# Designing a minibinder against the probable Fe(2+)-trafficking protein

Target sequence: MTRTVLCRKYKEELPGLERPPYPGAKGEDIYNHVSQQAWGDWQKHQTLLINERRLNMMNAEDRKFLQGEMDKYLSGEEYAKADGYVPPAE

Starting binder: MNKEVEELAKLVEEVLEEAIKKGMSPRMARYIKRRLRNILKSDNSPARKEIALIHLIFMLDFFLEDAERRAQ

Computed backbone of the complex, before any changes:
Amino acid sequence: MTRTVLCRKYKEELPGLERPPYPGAKGEDIYNHVSQQAWGDWQKHQTLLINERRLNMMNAEDRKFLQGEMDKYLSGEEYAKADGYVPPAE
Amino acid sequence: MNKEVEELAKLVEEVLEEAIKKGMSPRMARYIKRRLRNILKSDNSPARKEIALIHLIFMLDFFLEDAERRAQ
């Protein structure tokens, strides 16, 4: 039986990962808040980013960039407006 | 073997050595060594191997970040 998590990216209960993908706090955060689907979608996006940005993964700055993009991609806040508030059109 | 794959594999080995010095459990270290070996032996494309090696590097990076936080 597959465990579920409230997926932070897709905002719904979805099957979660079987185990943390990384050790430590980062792995636990993903394990508790990121669905299998979101993780798989990130894997595909990661590949596109490396190719489109021509990242050199031997370069520490490029690895940090990719890690930051992972955080943004999995955050569920990438395209969301703050709290959903829209001022009146006055 | 693809040159970029060789360089990433060497990077994994170097960062793993650092992680071991910083207290990574022998079980985790053996897991990463086994994964590295299996990635290199696989029939996957160089691009697929690179993605798999990046995952190992991120495992090591996040371990080291956690170790640094605990030391403070």
């Amino acid at each position: 039986m597959t465990r579920t998590v409230l997926c932070r990216k897709y905002k719904e209960e979805l099957p979660g990962l079987e185990r943390p993908p990384y050790p430590g706090a980062k792995g636990e955060d993903i394990y508790n808040h990121v669905s299998q689907q979101a993780w798989g979608d990130w894997q595909k996006h990661q590949t596109l980013l490396i190719n489109e940005r021509r990242l050199n993964m031997m370069n520490a700055e490029d690895r940090k960039f990719l890690q930051g993009e992972m955080d943004k991609y999995l955050s569920g806040e990438e395209y969301a407006k703050a709290d959903g508030y829209v001022p009146p059109a006055e | 073997m693809n040159k970029e794959v060789e360089e990433l594999a060497k990077l994994v080995e170097e960062v793993l050595e650092e992680a071991i010095k910083k207290g990574m459990s022998p079980r985790m270290a053996r897991y990463i060594k086994r994964r590295l070996r299996n990635i290199l032996k696989s029939d996957n494309s160089p691009a697929r191997k690179e993605i798999a090696l990046i995952h190992l590097i991120f495992m090591l990076d996040f371990f080291l970040e956690d170790a640094e936080r605990r030391a403070q």

Every structure and binding outcome here comes from computation, not from experiment.

## Round 1: F to K at position 62

The starting binder is our template, and its F62, on helix 3, rests against the target's Y22, K26, Q67 and M70. Should I prioritize a lysine here when choosing which binders to make?

No, predicted binding falls sharply. K62 finds no lasting partner, and the pose shifts: the binder's H55 loses target P21, while its Y31 picks up target P23. A flexible, charged chain is probably a poor substitute for a broad ring on this largely nonpolar patch.

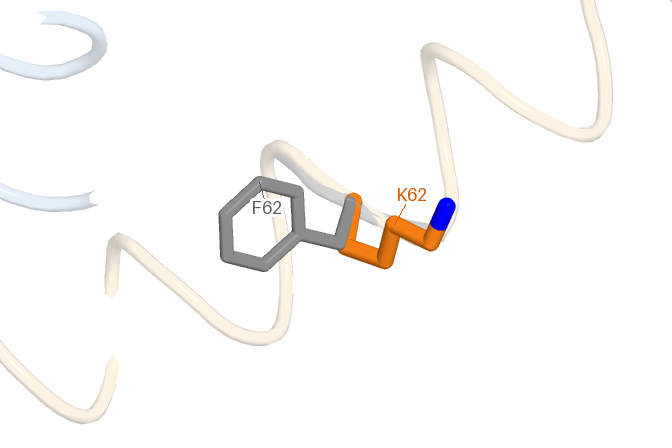
F to K at position 62, with the old binder laid onto the new pose; close-ups show old side chains in gray, new ones in orange and target residues in blue, though none is near enough here. Each close-up shows one of several predicted models, with close polar atoms joined by dashes; the description keeps to bonds found in a majority of the models.

## Round 2: F to V at position 62

Valine keeps the same site, amid target Y22, K26, Q67 and M70, hydrophobic. Is it something I'd regret ordering?

Probably, since modelled binding gets much worse. V62 only grazes target Q67, and the binder's D66 slips off target G24. Being greasy is apparently not enough, and the site seems to need phenylalanine's size too.

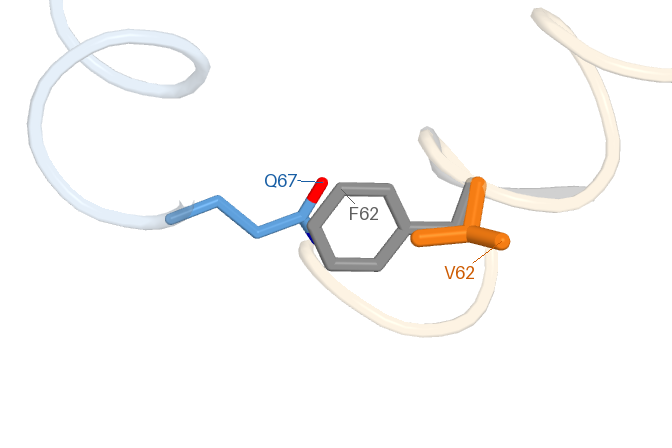
F to V at position 62 beside target Q67, with the old binder laid onto the new pose.

## Round 3: I to V at position 54 and M to I at position 59

On helix 3, the binder's I54 touches target M57, and its M59 lies against target Y22 and P23. Would you expect changing both to loosen the hold?

Yes, the predicted hold loosens. Both replacements keep the same partners, so the contacts don't explain it. Shorter side chains may fit less snugly, but the blame can't be divided between them.

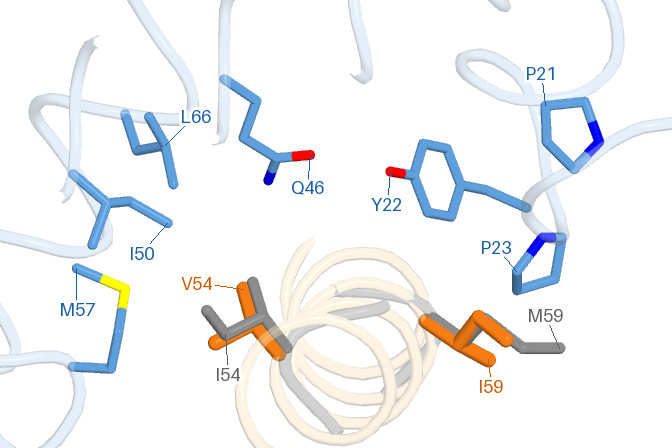
I to V at position 54 and M to I at position 59, near target Y22, P23 and M57.

## Round 4: F to M at position 58 and M to I at position 59

The binder's F58 sits against target Y22, L66 and Q67, while its M59 meets Y22 and P23. Does this pair of changes deserve priority?

No, computed binding drops steeply. The binder's I59 keeps its partners, but the new methionine loses target L66. Elsewhere, binder L8 leaves target M57 and M58, and binder D61 loses its hydrogen bond to target Q67. Removing the ring may unsettle the wider interface, though neither change is tested alone.

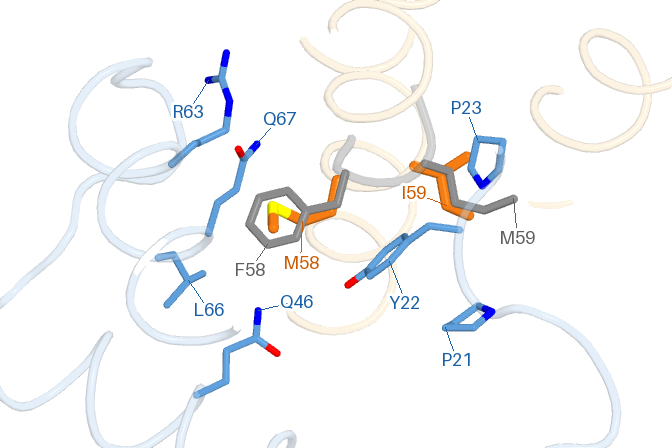
F to M at position 58 and M to I at position 59, near target Y22, P23, L66 and Q67.

## Round 5: E to K at position 7 and L to F at position 8

On helix 1, the binder's E7 touches target M58, and its L8 touches target M57 and M58, both in a loop. Would I regret ordering these changes?

No, predicted binding improves, and this becomes the template. K7 and F8 keep the same partners, while on helix 3 the binder's I57 and F58 gain target R63, and F58 also reaches target M57. Methionines pair well with aromatic rings, which may help, but this round can't assign credit.

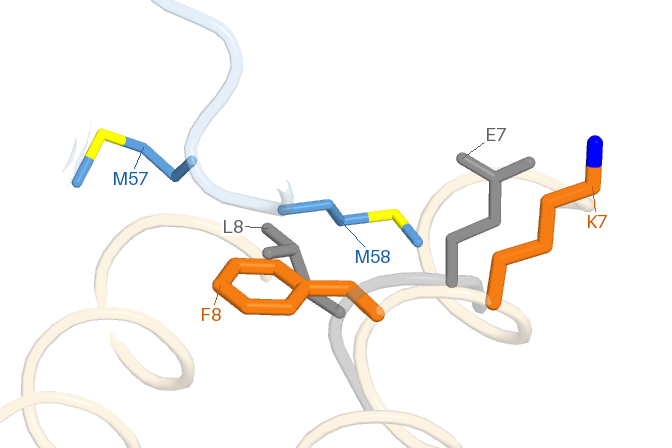
E to K at position 7 and L to F at position 8, beside target M57 and M58.

## Round 6: L to W at position 11

The binder's L11, also on helix 1, leans on target M58. Would you expect tryptophan to weaken the grip?

Yes, the modelled grip weakens greatly. W11 spreads over target I50, L55, N56, M57 and M58 and hydrogen-bonds to N56, but the binder's K7 and F8 lose their methionine contacts. The bulky ring seems to win its place by displacing its neighbors.

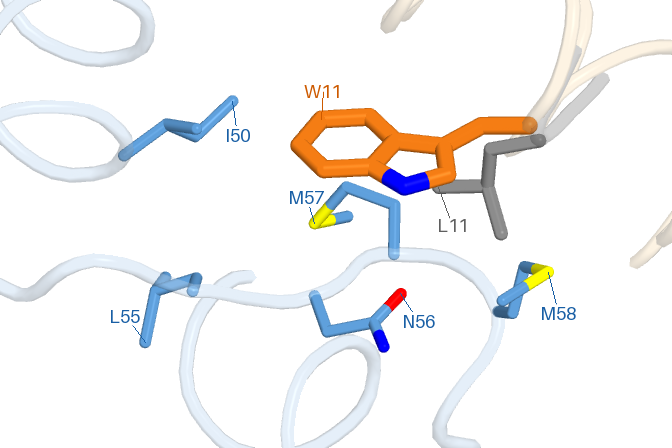
L to W at position 11 among target I50, L55, N56, M57 and M58, with the old binder laid onto the new pose.

## Round 7: F to L at position 8

The template's F8 lies against target M57 and M58. Should I prioritize restoring leucine while keeping K7?

No, predicted binding falls. L8 touches both methionines too, so the ring may simply cover them better in this template. That suggests F8 contributed to the gain in round 5.

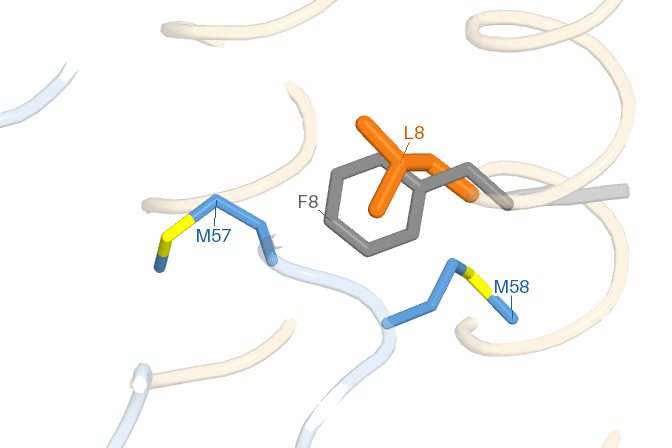
F to L at position 8, beside target M57 and M58.

## Round 8: E to L at position 4

The binder's E4, near the start of helix 1, has no consistent contact with the target. Is leucine here an order I'd regret?

Probably, as computed binding gets far worse. L4 brushes target N56 and M58, and binder F63 settles against target P23. These small additions don't account for the loss.

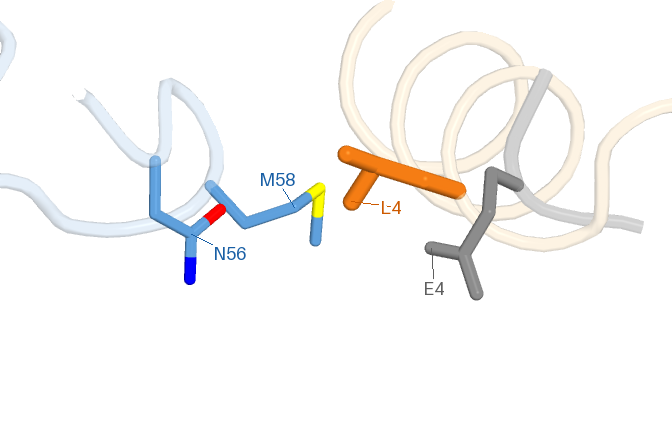
E to L at position 4, near target N56 and M58.

## Round 9: K to L at position 7 and L to D at position 11

The binder's K7 and L11 both touch target M58. Would you expect this pair of changes to loosen the hold?

Yes, it is predicted to loosen. Both new residues still meet M58, and D11 adds a salt bridge to target R63. Placing a charge against methionine may cost more than the bridge repays, although L7 could also be responsible.

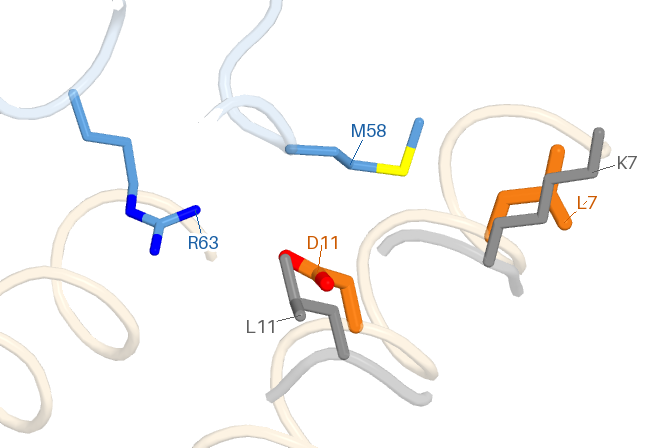
K to L at position 7 and L to D at position 11, with target M58 and R63.

## Round 10: F to Y at position 63

The binder's F63, on helix 3, only skims target P23. Should tyrosine here be high on my list?

No, modelled binding falls a long way. Y63 actually sits more fully against P23, so the contacts offer no explanation. Its added hydroxyl may be awkward to accommodate, but that is a guess.

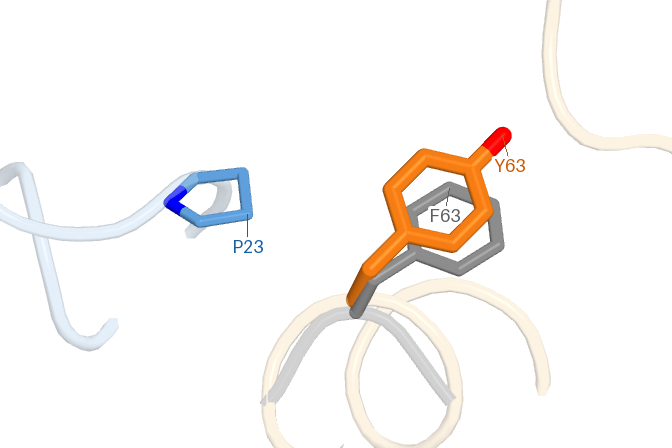
F to Y at position 63, beside target P23.

## Round 11: D to E at position 61

In the template, D61 on helix 3 forms a salt bridge with target R63 and a hydrogen bond with target Q67. Would I regret ordering the longer acid?

No, predicted binding improves, and E61 joins K7 and F8 in the template. It keeps both polar interactions and also lies against R63. The extra methylene probably adds that contact while leaving the charge within reach, and glutamate generally suits helices better than aspartate.

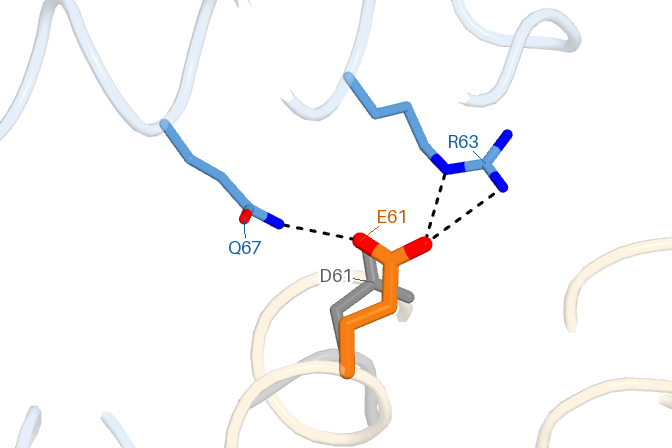
D to E at position 61, with target R63 and Q67.

## Round 12: K to R at position 10 and I to F at position 51

The binder's K10, on helix 1, has no regular target partner, and its I51, on helix 3, just grazes target T47. Would you expect these changes to slacken the hold?

No, the computed hold is about the same, so the template stays. R10 remains unengaged, while F51 rests against target Q43. That contact at the interface's edge seems to add little.

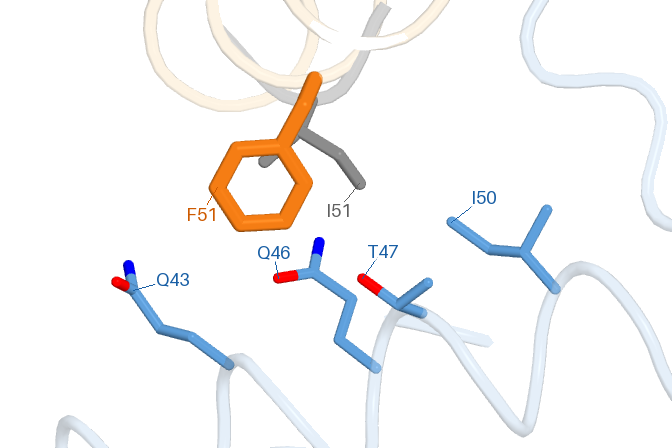
I to F at position 51, near target Q43, Q46, T47 and I50.

## Round 13: K to M at position 7 and D to N at position 43

The binder's K7 touches target M58, while its D43 sits in a loop without a lasting target contact. Should I prioritize this pair?

There's no particular reason to, as predicted binding is essentially unchanged, and the template stands. M7 still meets target M58, and N43 remains unengaged. Position 7 may need only some side-chain length there, rather than a positive charge.

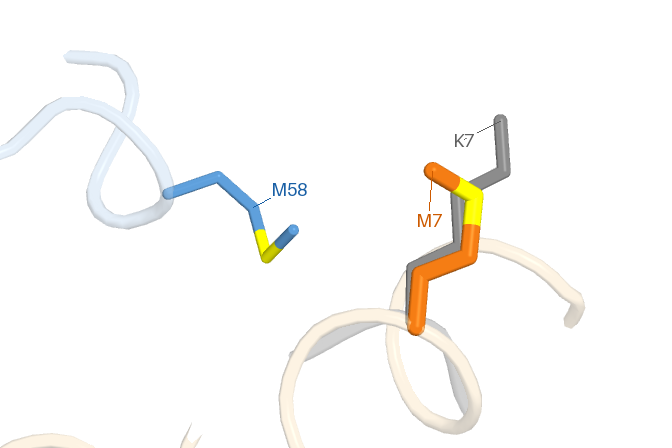
K to M at position 7, beside target M58.

## Round 14: I to N at position 51 and I to E at position 54

The binder's I51 lightly touches target T47, and its I54 rests on target M57. Would I regret making both polar?

Probably, because modelled binding gets much worse. N51 has no stable partner, while E54 stays against M57 and hydrogen-bonds to target Q46. That bond may not repay the cost of pulling a charge out of water, though the two changes aren't separated.

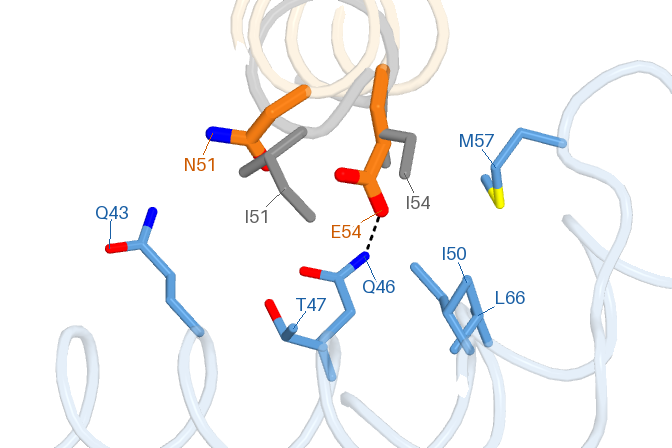
I to N at position 51 and I to E at position 54, near target Q46, T47 and M57.

## Round 15: E to Y at positions 61 and 65

The binder's E61 lies along target R63, forming a salt bridge with it and a hydrogen bond with Q67. Its E65 only brushes Q67. Would you expect two tyrosines to loosen the hold?

Yes, drastically, according to the prediction. The binder can no longer be placed reliably, so there are no new contacts to trust. Losing the acid opposite R63 is a plausible cause, as is the bulk of either ring.

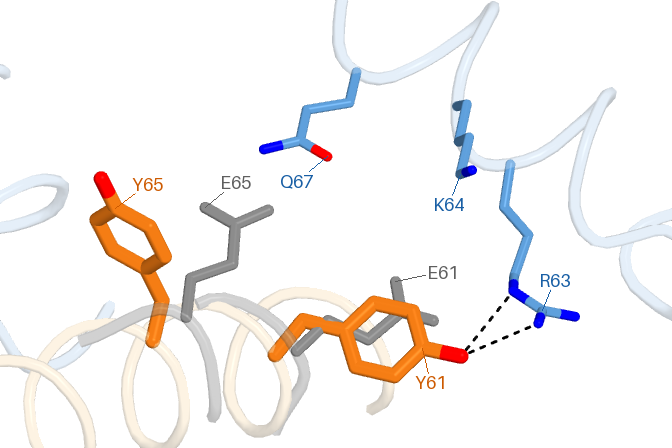
E to Y at positions 61 and 65, with target R63, K64 and Q67.

## Round 16: L to I at position 60

The binder's L60, on helix 3, makes no sustained contact with the target. Is isoleucine here worth prioritizing?

No, computed binding falls. I60 doesn't engage the target either, although binder M28 now reaches target P23. The contacts leave the loss unexplained, but a beta-branched residue could disturb the binder's own fold.

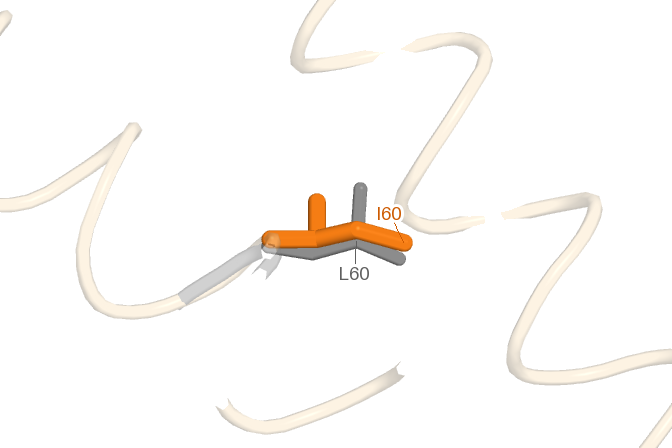
L to I at position 60, with no target residue close enough to draw.

## Round 17: H to I at position 55 and E to H at position 65

The binder's H55 nestles against target P21 and Y22 and hydrogen-bonds to the backbone of P21, while its E65 skims target Q67. Is this pair something I'd regret ordering?

Probably, since predicted binding is far worse. I55 only grazes Y22, and H65 has no steady partner. Isoleucine's side chain cannot hydrogen-bond, which makes position 55 the likelier culprit, though it isn't tested alone.

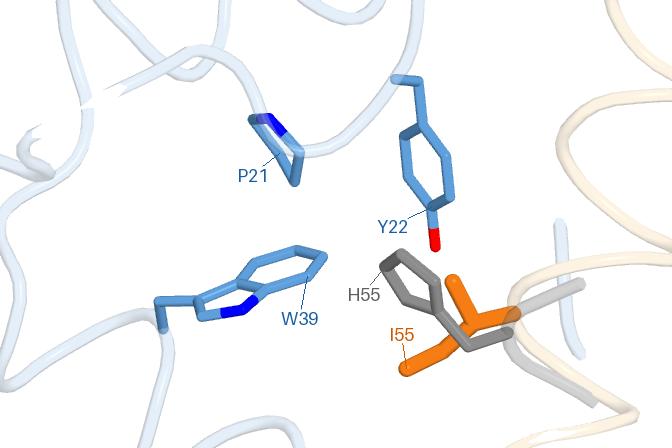
H to I at position 55, near target P21, Y22 and W39.

## Round 18: D to A at position 66

The binder's D66, late in helix 3, hydrogen-bonds to the backbone of target A25. Would you expect alanine to weaken the grip?

Yes, the modelled grip weakens. A66 makes no lasting contact. Target A25 sits at the start of a helix, where exposed backbone NH groups welcome a carboxylate, so the change probably removes a useful cap.

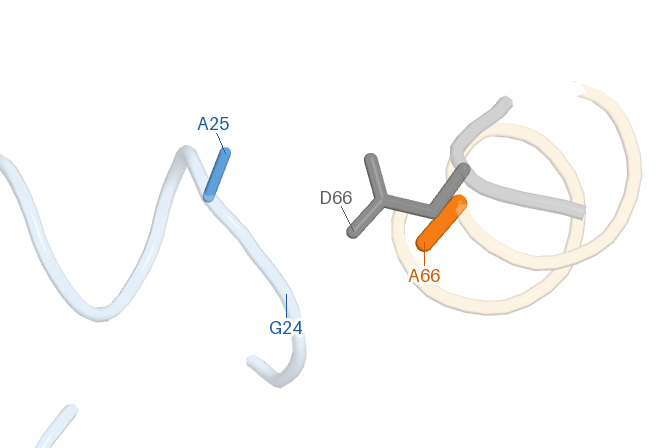
D to A at position 66, near target G24 and A25.

## Round 19: F to L at position 8

The binder's F8 still lies against target M57 and M58, but the template now carries E61. Should I prioritize leucine in this setting?

There's no particular reason to: predicted binding is about the same, and F8 stays. L8 keeps both methionines, though binder I57 loses target R63. Set beside round 7, this suggests the ring's advantage is modest or depends on the rest of the binder.

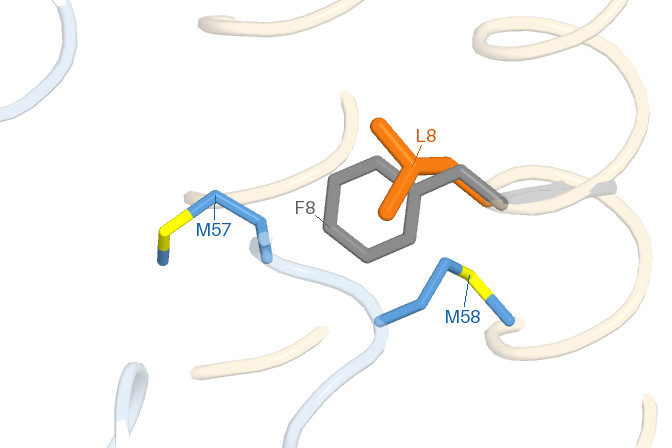
F to L at position 8, next to target M57 and M58.

## The best design

The best design is the template from round 11, carrying E to K at position 7, L to F at position 8 and D to E at position 61. It is predicted to bind far better than the starting binder, with a confidently modelled interface.

Final binder: MNKEVEKFAKLVEEVLEEAIKKGMSPRMARYIKRRLRNILKSDNSPARKEIALIHLIFMLEFFLEDAERRAQ

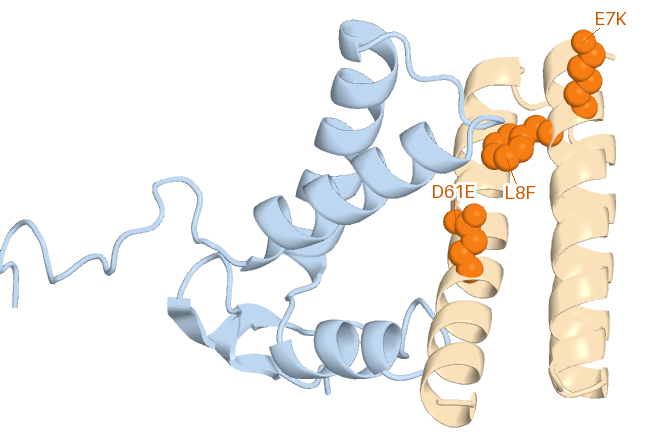
The whole final complex, with the target in pale blue, the binder in pale orange and the side chains that differ from the start as orange spheres.

## What this target wants

The predictions favor an interface carried by the binder's helix 3, with aromatic rings at its center. F62 covers target Y22, K26, Q67 and M70, and neither lysine nor valine can replace it. F58 spans target Y22, M57, R63, L66 and Q67. Beside them, binder M59 lies against target Y22 and P23, and binder I57 against target R63.

Around that core, they favor well-placed polar groups: glutamate at 61 for target R63 and Q67, aspartate at 66 for the backbone of target A25 and, less directly tested, histidine at 55 for the backbone of target P21.

The target's M57 and M58 appear to want nonpolar company of the right size: phenylalanine or perhaps leucine at binder position 8, leucine at 11 and isoleucine at 54. Position 7 looks more forgiving.

The predictions argue against shrinking the central rings, crowding position 11 or putting acids against the target's methionines. They also favor leaving the binder's E4, L60 and F63 alone, although these touch the target little or not at all. Above all, they caution against chasing new contacts, since several changes add one and still lower predicted binding.